The target was the NIF system FeS cluster assembly NifU N-terminal domain-containing protein from Desulfurella.

Target sequence: METFENHFFNPIRDTVIQPDGIGIRENKEFNAKIIFYVNVKDSIITAIDYKVKACPVAIAVASFLAKTFKNKPSDEALDIDLNFLDSHLLNIPRQRIECGDITLEAFQEAVIKAIINTEEAK

Starting minibinder sequence: SPSKEELQSQFEKLAKKLSKEEAEESRKEFEALMKEFEKTGGSEEAVNKIFRFFMRVYKIIKQ

All structures and binding outcomes described here were predicted by computation, not measured.

## Round 1: Y58R

In the binder's third helix, Tyr58 lay against target Ile112 and Ile115 and hydrogen-bonded to Glu119. The substitution Y58R was expected to strengthen the complex greatly, and this variant became the template, the design on which further substitutions were made.

Arg58 kept the isoleucine contacts, reached target Leu78 and formed salt bridges with Asp75 and Glu119. Elsewhere, binder Lys17 paired with target Glu119, and binder Lys62 met target Asp75. Arginine probably suited this site because its long stem could cover nonpolar surface while its charged tip engaged the flanking carboxylates.

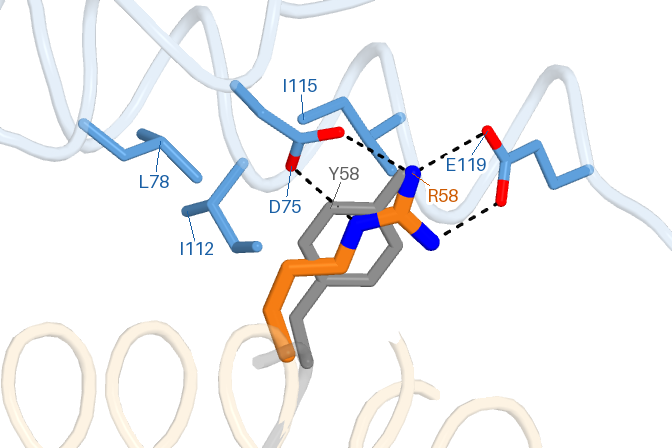
Y58R, with the old side chain in gray, the new one in orange, and target Asp75, Leu78, Ile112, Ile115 and Glu119 in blue. Here and below, any dashes link polar atoms that lie close in one sampled model; the text counts only contacts that most of the models share.

## Round 2: L14Q

Leu14, in the binder's first helix, rested on target Ile116. Given L14Q, predicted binding was sharply diminished relative to the template. No reliable bound arrangement emerged, possibly because a polar amide was a poor replacement for leucine against a hydrophobic side chain.

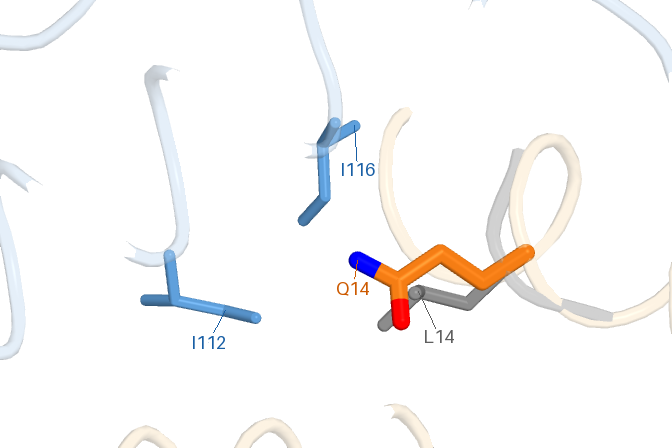
L14Q superimposed on the template's pose, with target Ile112 and Ile116.

## Round 3: K28A

Lys28, in the binder's second helix, had no persistent contact with the target. The computed verdict on K28A was roughly neutral for binding, and the template was retained.

Ala28 also stayed clear of the target. The salt bridge from binder Lys13 to target Glu120 disappeared, as did the hydrogen bond from binder Glu44 to the backbone of target Glu26, suggesting that neither was essential.

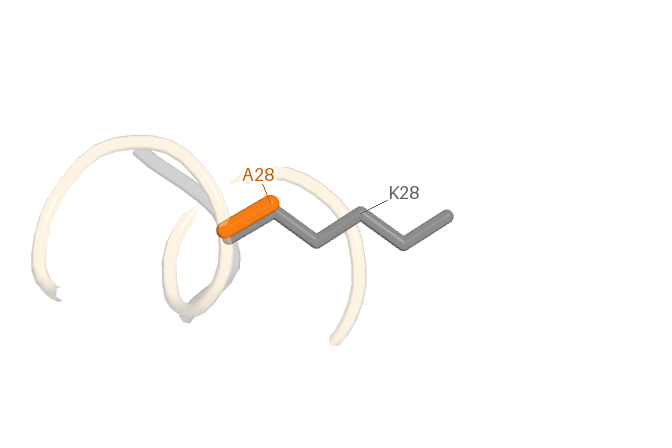
K28A, with no target residue near enough to show.

## Round 4: E22D

E22D shortened another second-helix side chain that lacked a regular partner on the target. With it present, the binder's hold was predicted to stay about the same, and it was not carried forward. Asp22 kept the charge and likewise found no partner. The hydrogen bond made by binder Glu44 was again lost without evident cost.

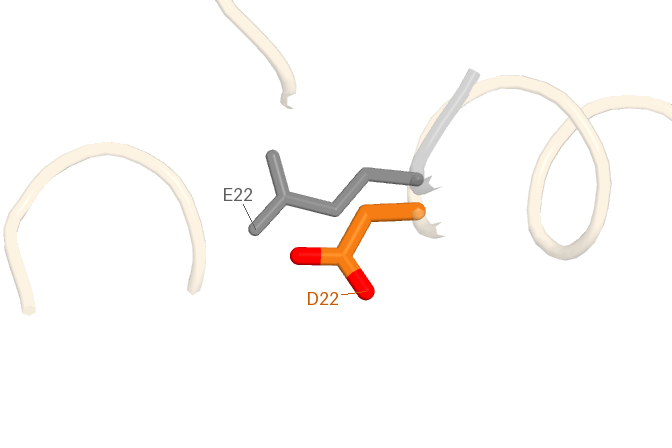
E22D, too far from the target for any of its residues to appear.

## Round 5: K62R

Near the end of the binder's third helix, Lys62 leaned against target Asp75. K62R was expected to weaken the complex severely and was set aside. The variant could not be placed on the target with confidence. Positive charge alone was apparently insufficient, and the broader guanidinium group may have fitted poorly.

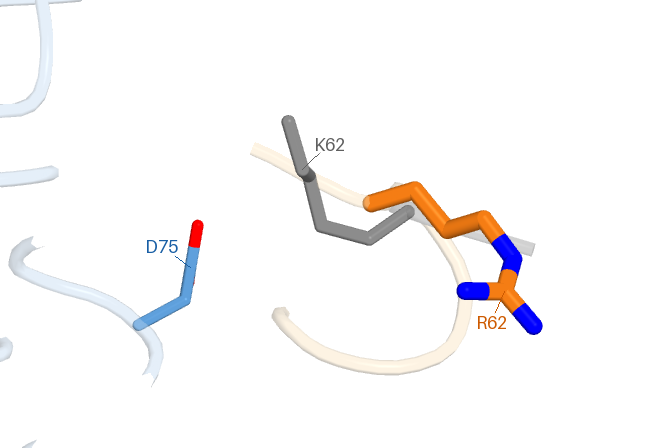
K62R overlaid on the template's pose, beside target Asp75.

## Round 6: K62F

K62F replaced the same binder lysine, next to target Asp75, with an aromatic residue. Given this substitution, modelled binding was again greatly diminished, and Lys62 stayed. The bound position was uncertain, but the arginine and phenylalanine results together suggested a preference for lysine's slender, flexible chain and compact charge.

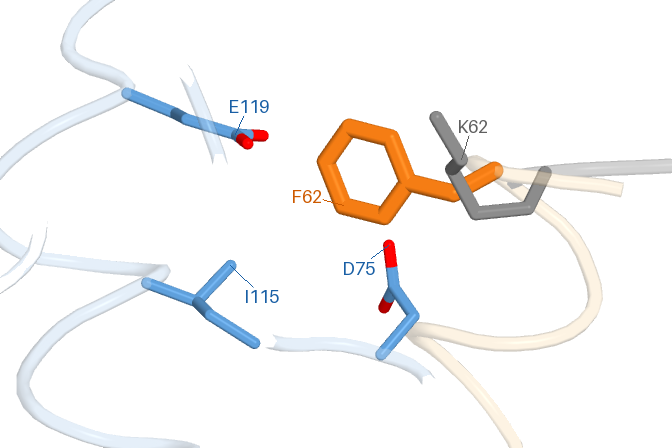
K62F mapped onto the template's pose, with target Asp75, Ile115 and Glu119.

## Round 7: K13R

Lys13, in the binder's first helix, lay across target Ile116 and formed a salt bridge with Glu120. K13R was judged, in prediction, strongly destabilizing for binding and was discarded.

No dependable arrangement was available to explain the loss. Since the salt bridge had seemed dispensable in round 3, a disturbed fit against target Ile116 was one possibility.

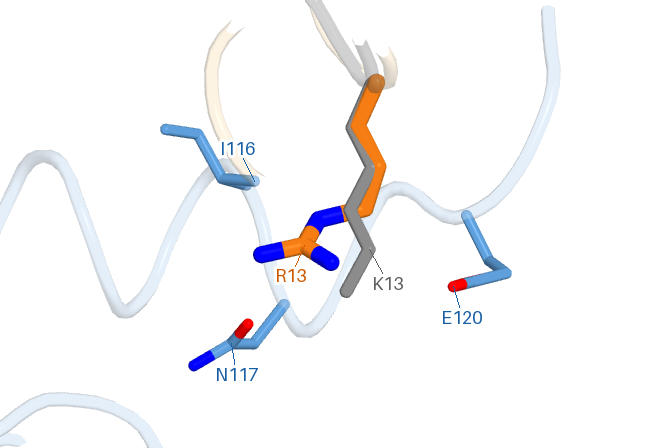
K13R superimposed on the template's pose, near target Ile116, Asn117 and Glu120.

## Round 8: L14F

L14F placed an aromatic ring where binder Leu14 touched target Ile116. With phenylalanine present, the binder's hold was predicted to loosen greatly, so the template stood.

The binder shifted, and Phe14 made no lasting target contact. Binder Arg52 gained a hydrogen bond to target Gln108, and binder Met55 reached target Ile115 and Ile116. However, binder Lys13 and Lys17 parted from target Ile116 and Glu119, respectively. The ring seemed to have dislodged the first helix.

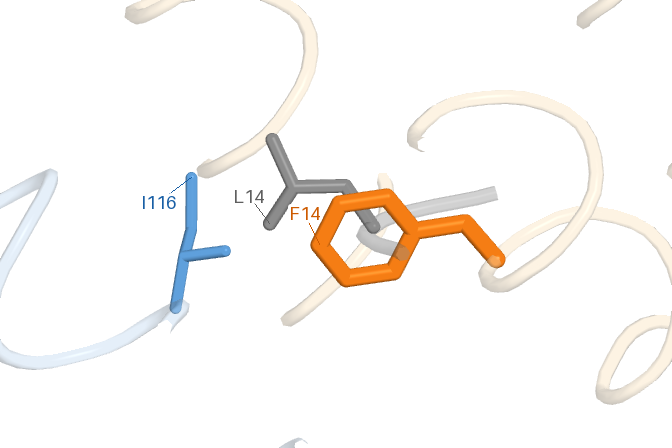
L14F beside target Ile116.

## Round 9: L14W

L14W put a still larger side chain in place of the binder leucine facing target Ile116. It was expected to weaken the complex, though less severely than L14F, and was not adopted.

Trp14 contacted target Ile112 and Ile116, but the binder moved again. Its Phe51 and Phe54 met target Ile116 as its Lys13 lost that contact, its Glu44 lost the backbone hydrogen bond, and its Arg52 approached the like-charged target Arg25. The added packing apparently did not repay these disruptions.

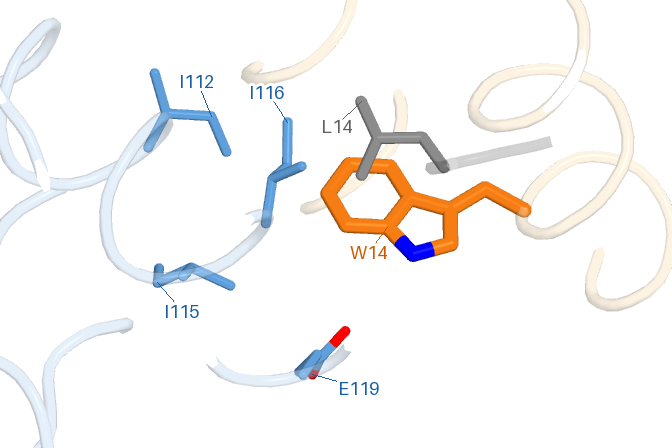
L14W with target Ile112, Ile115, Ile116 and Glu119.

## Round 10: L14P

L14P introduced proline into the binder's first helix, at the leucine resting on target Ile116. Given this change, expected binding fell far below that of the template, which was kept. No convincing complex was obtained. Proline lacks the backbone amide hydrogen used in helical bonding, so it may have distorted the helix as well as removing leucine's packing.

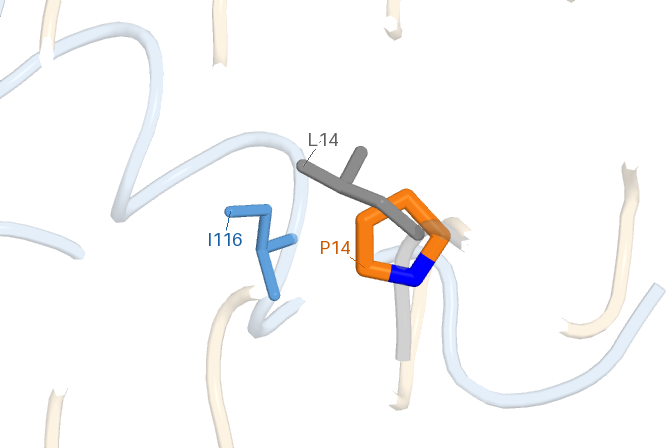
L14P overlaid on the template's pose, next to target Ile116.

## Round 11: E44Q

Early in the binder's third helix, Glu44 touched target Glu26 and hydrogen-bonded to its backbone, bringing negative charges close together. The computed verdict on E44Q was stabilizing for binding, and the variant, still carrying Y58R, became the template.

Gln44 preserved the hydrogen bond and settled against target Arg25. The neutral amide probably relieved the repulsion while keeping nearly the same size and reach.

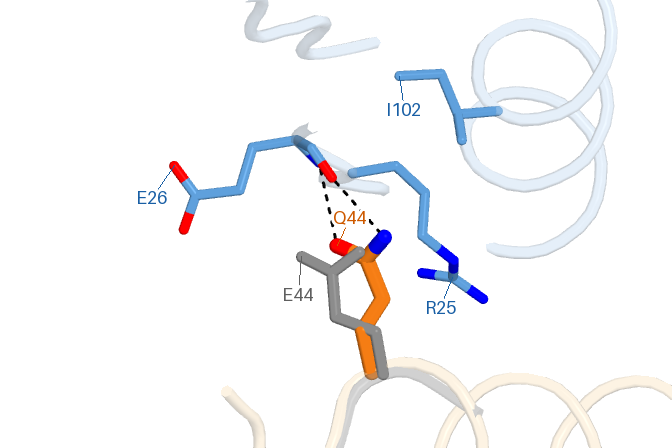
E44Q with target Arg25, Glu26 and Ile102.

## Round 12: M55I

Midway along the template's third helix, Met55 contacted target Leu78 and Gln108. Provided M55I was present, the binder's hold was predicted to tighten, so it joined Y58R + E44Q in the template.

Ile55 retained target Leu78 and exchanged the Gln108 contact for one with Ile112. Its branched, less flexible side chain plausibly fitted this hydrophobic patch more snugly.

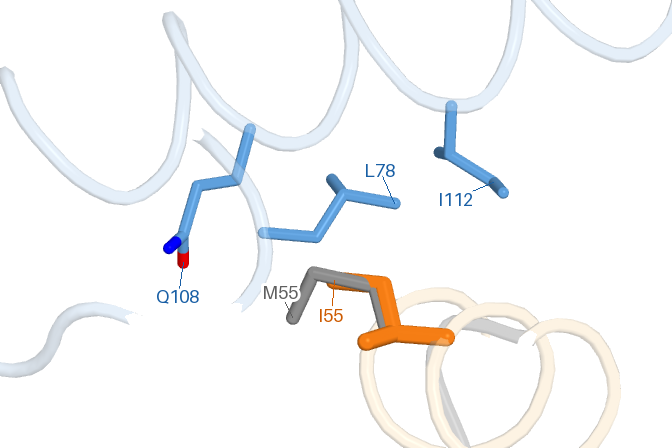
M55I among target Leu78, Gln108 and Ile112.

## Round 13: E25A

Binder Glu25 sat in the second helix without consistently touching the target. E25A was expected to leave the complex essentially unchanged and was not retained. Ala25 remained outside the interface too, which probably explained why removing the charge mattered little.

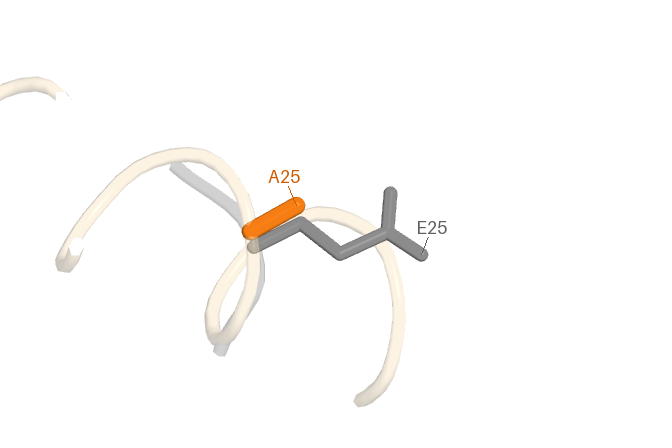
E25A, with no target residue within drawing range.

## Round 14: Q8E

Gln8 belonged to the binder's first helix but made no sustained target contact. Given Q8E, predicted binding was virtually unaltered, and the template stayed the same. Glu8 found no partner either, so its charge presumably had little influence on the interface.

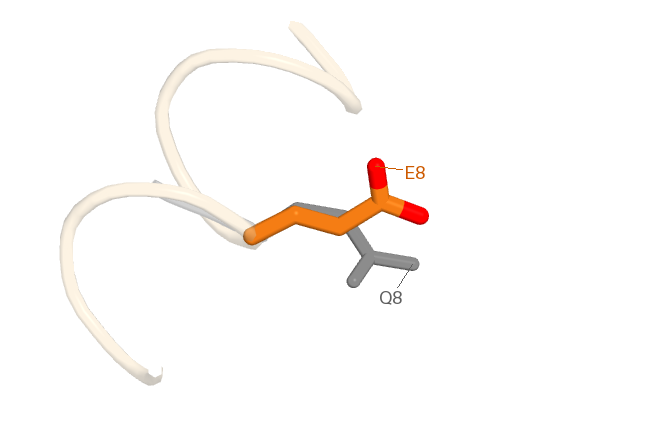
Q8E, with no neighboring target residue to display.

## Round 15: R58P

Binder Arg58 formed salt bridges with target Asp75 and Glu119 while covering Ile112 and Ile115. In prediction, R58P was heavily destabilizing for binding, and arginine was kept. The variant had no well-defined position on the target. Proline could not supply the salt bridges and probably strained the third helix as well.

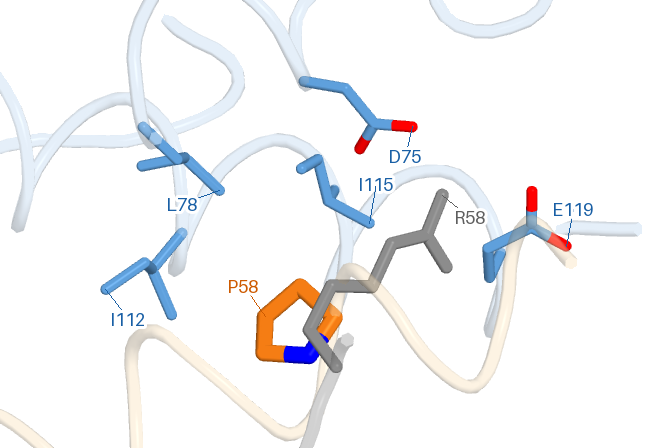
R58P with target Asp75, Leu78, Ile112, Ile115 and Glu119.

## Round 16: Q10Y

Gln10, in the binder's first helix, lay against target Lys113. With Q10Y present, the binder's hold was predicted to loosen drastically, and the substitution was dropped. The placement was too uncertain to assign new contacts, although the bulky ring may have crowded the target helix.

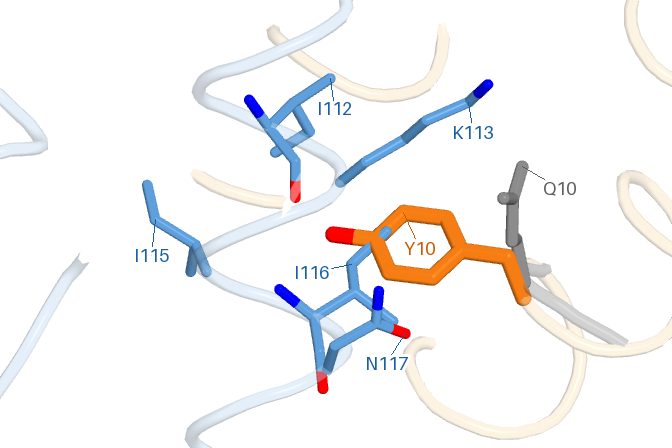
Q10Y mapped onto the template's pose, with target Ile112, Lys113, Ile115, Ile116 and Asn117.

## The final design and the target's preferences

The best design was the template from round 12, E44Q + M55I + Y58R. Its interface was modelled with confidence, and its predicted binding was far better than that of the starting minibinder.

Final sequence: SPSKEELQSQFEKLAKKLSKEEAEESRKEFEALMKEFEKTGGSQEAVNKIFRFFIRVRKIIKQ

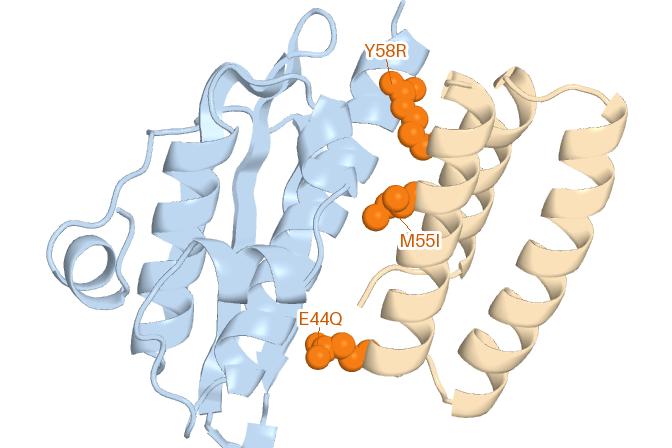
The final complex, with the target in pale blue, the binder in pale orange and the side chains introduced by E44Q + M55I + Y58R as orange spheres.

The predictions favored a binder whose third helix covered target Leu78, Ile112 and Ile115 while complementing the surrounding charges. This meant a branched hydrophobic isoleucine at binder position 55, arginine at 58 to span target Asp75 and Glu119, and neutral glutamine at 44 beside target Glu26. Binder Phe51 lay against target Glu109, Ile112 and Lys113, and binder Asn48 hydrogen-bonded to target Arg25 and Glu105. Salt bridges joined binder Lys59 to target Asp79 and, from the first helix, binder Glu6 to target Lys113. Positions 6, 48, 51 and 59 were never varied, so their preferences remained untested.

Elsewhere on the binder, the predictions favored keeping Leu14 and Lys13 against target Ile116, Gln10 against target Lys113, and Lys62 beside target Asp75. Substitutions outside the interface, at binder positions 8, 22, 25 and 28, made little difference. The changes to avoid, as modelled, were bulkier side chains at 10, 13, 14 and 62, even arginine for lysine, along with polar glutamine at 14 and proline in either contacting helix.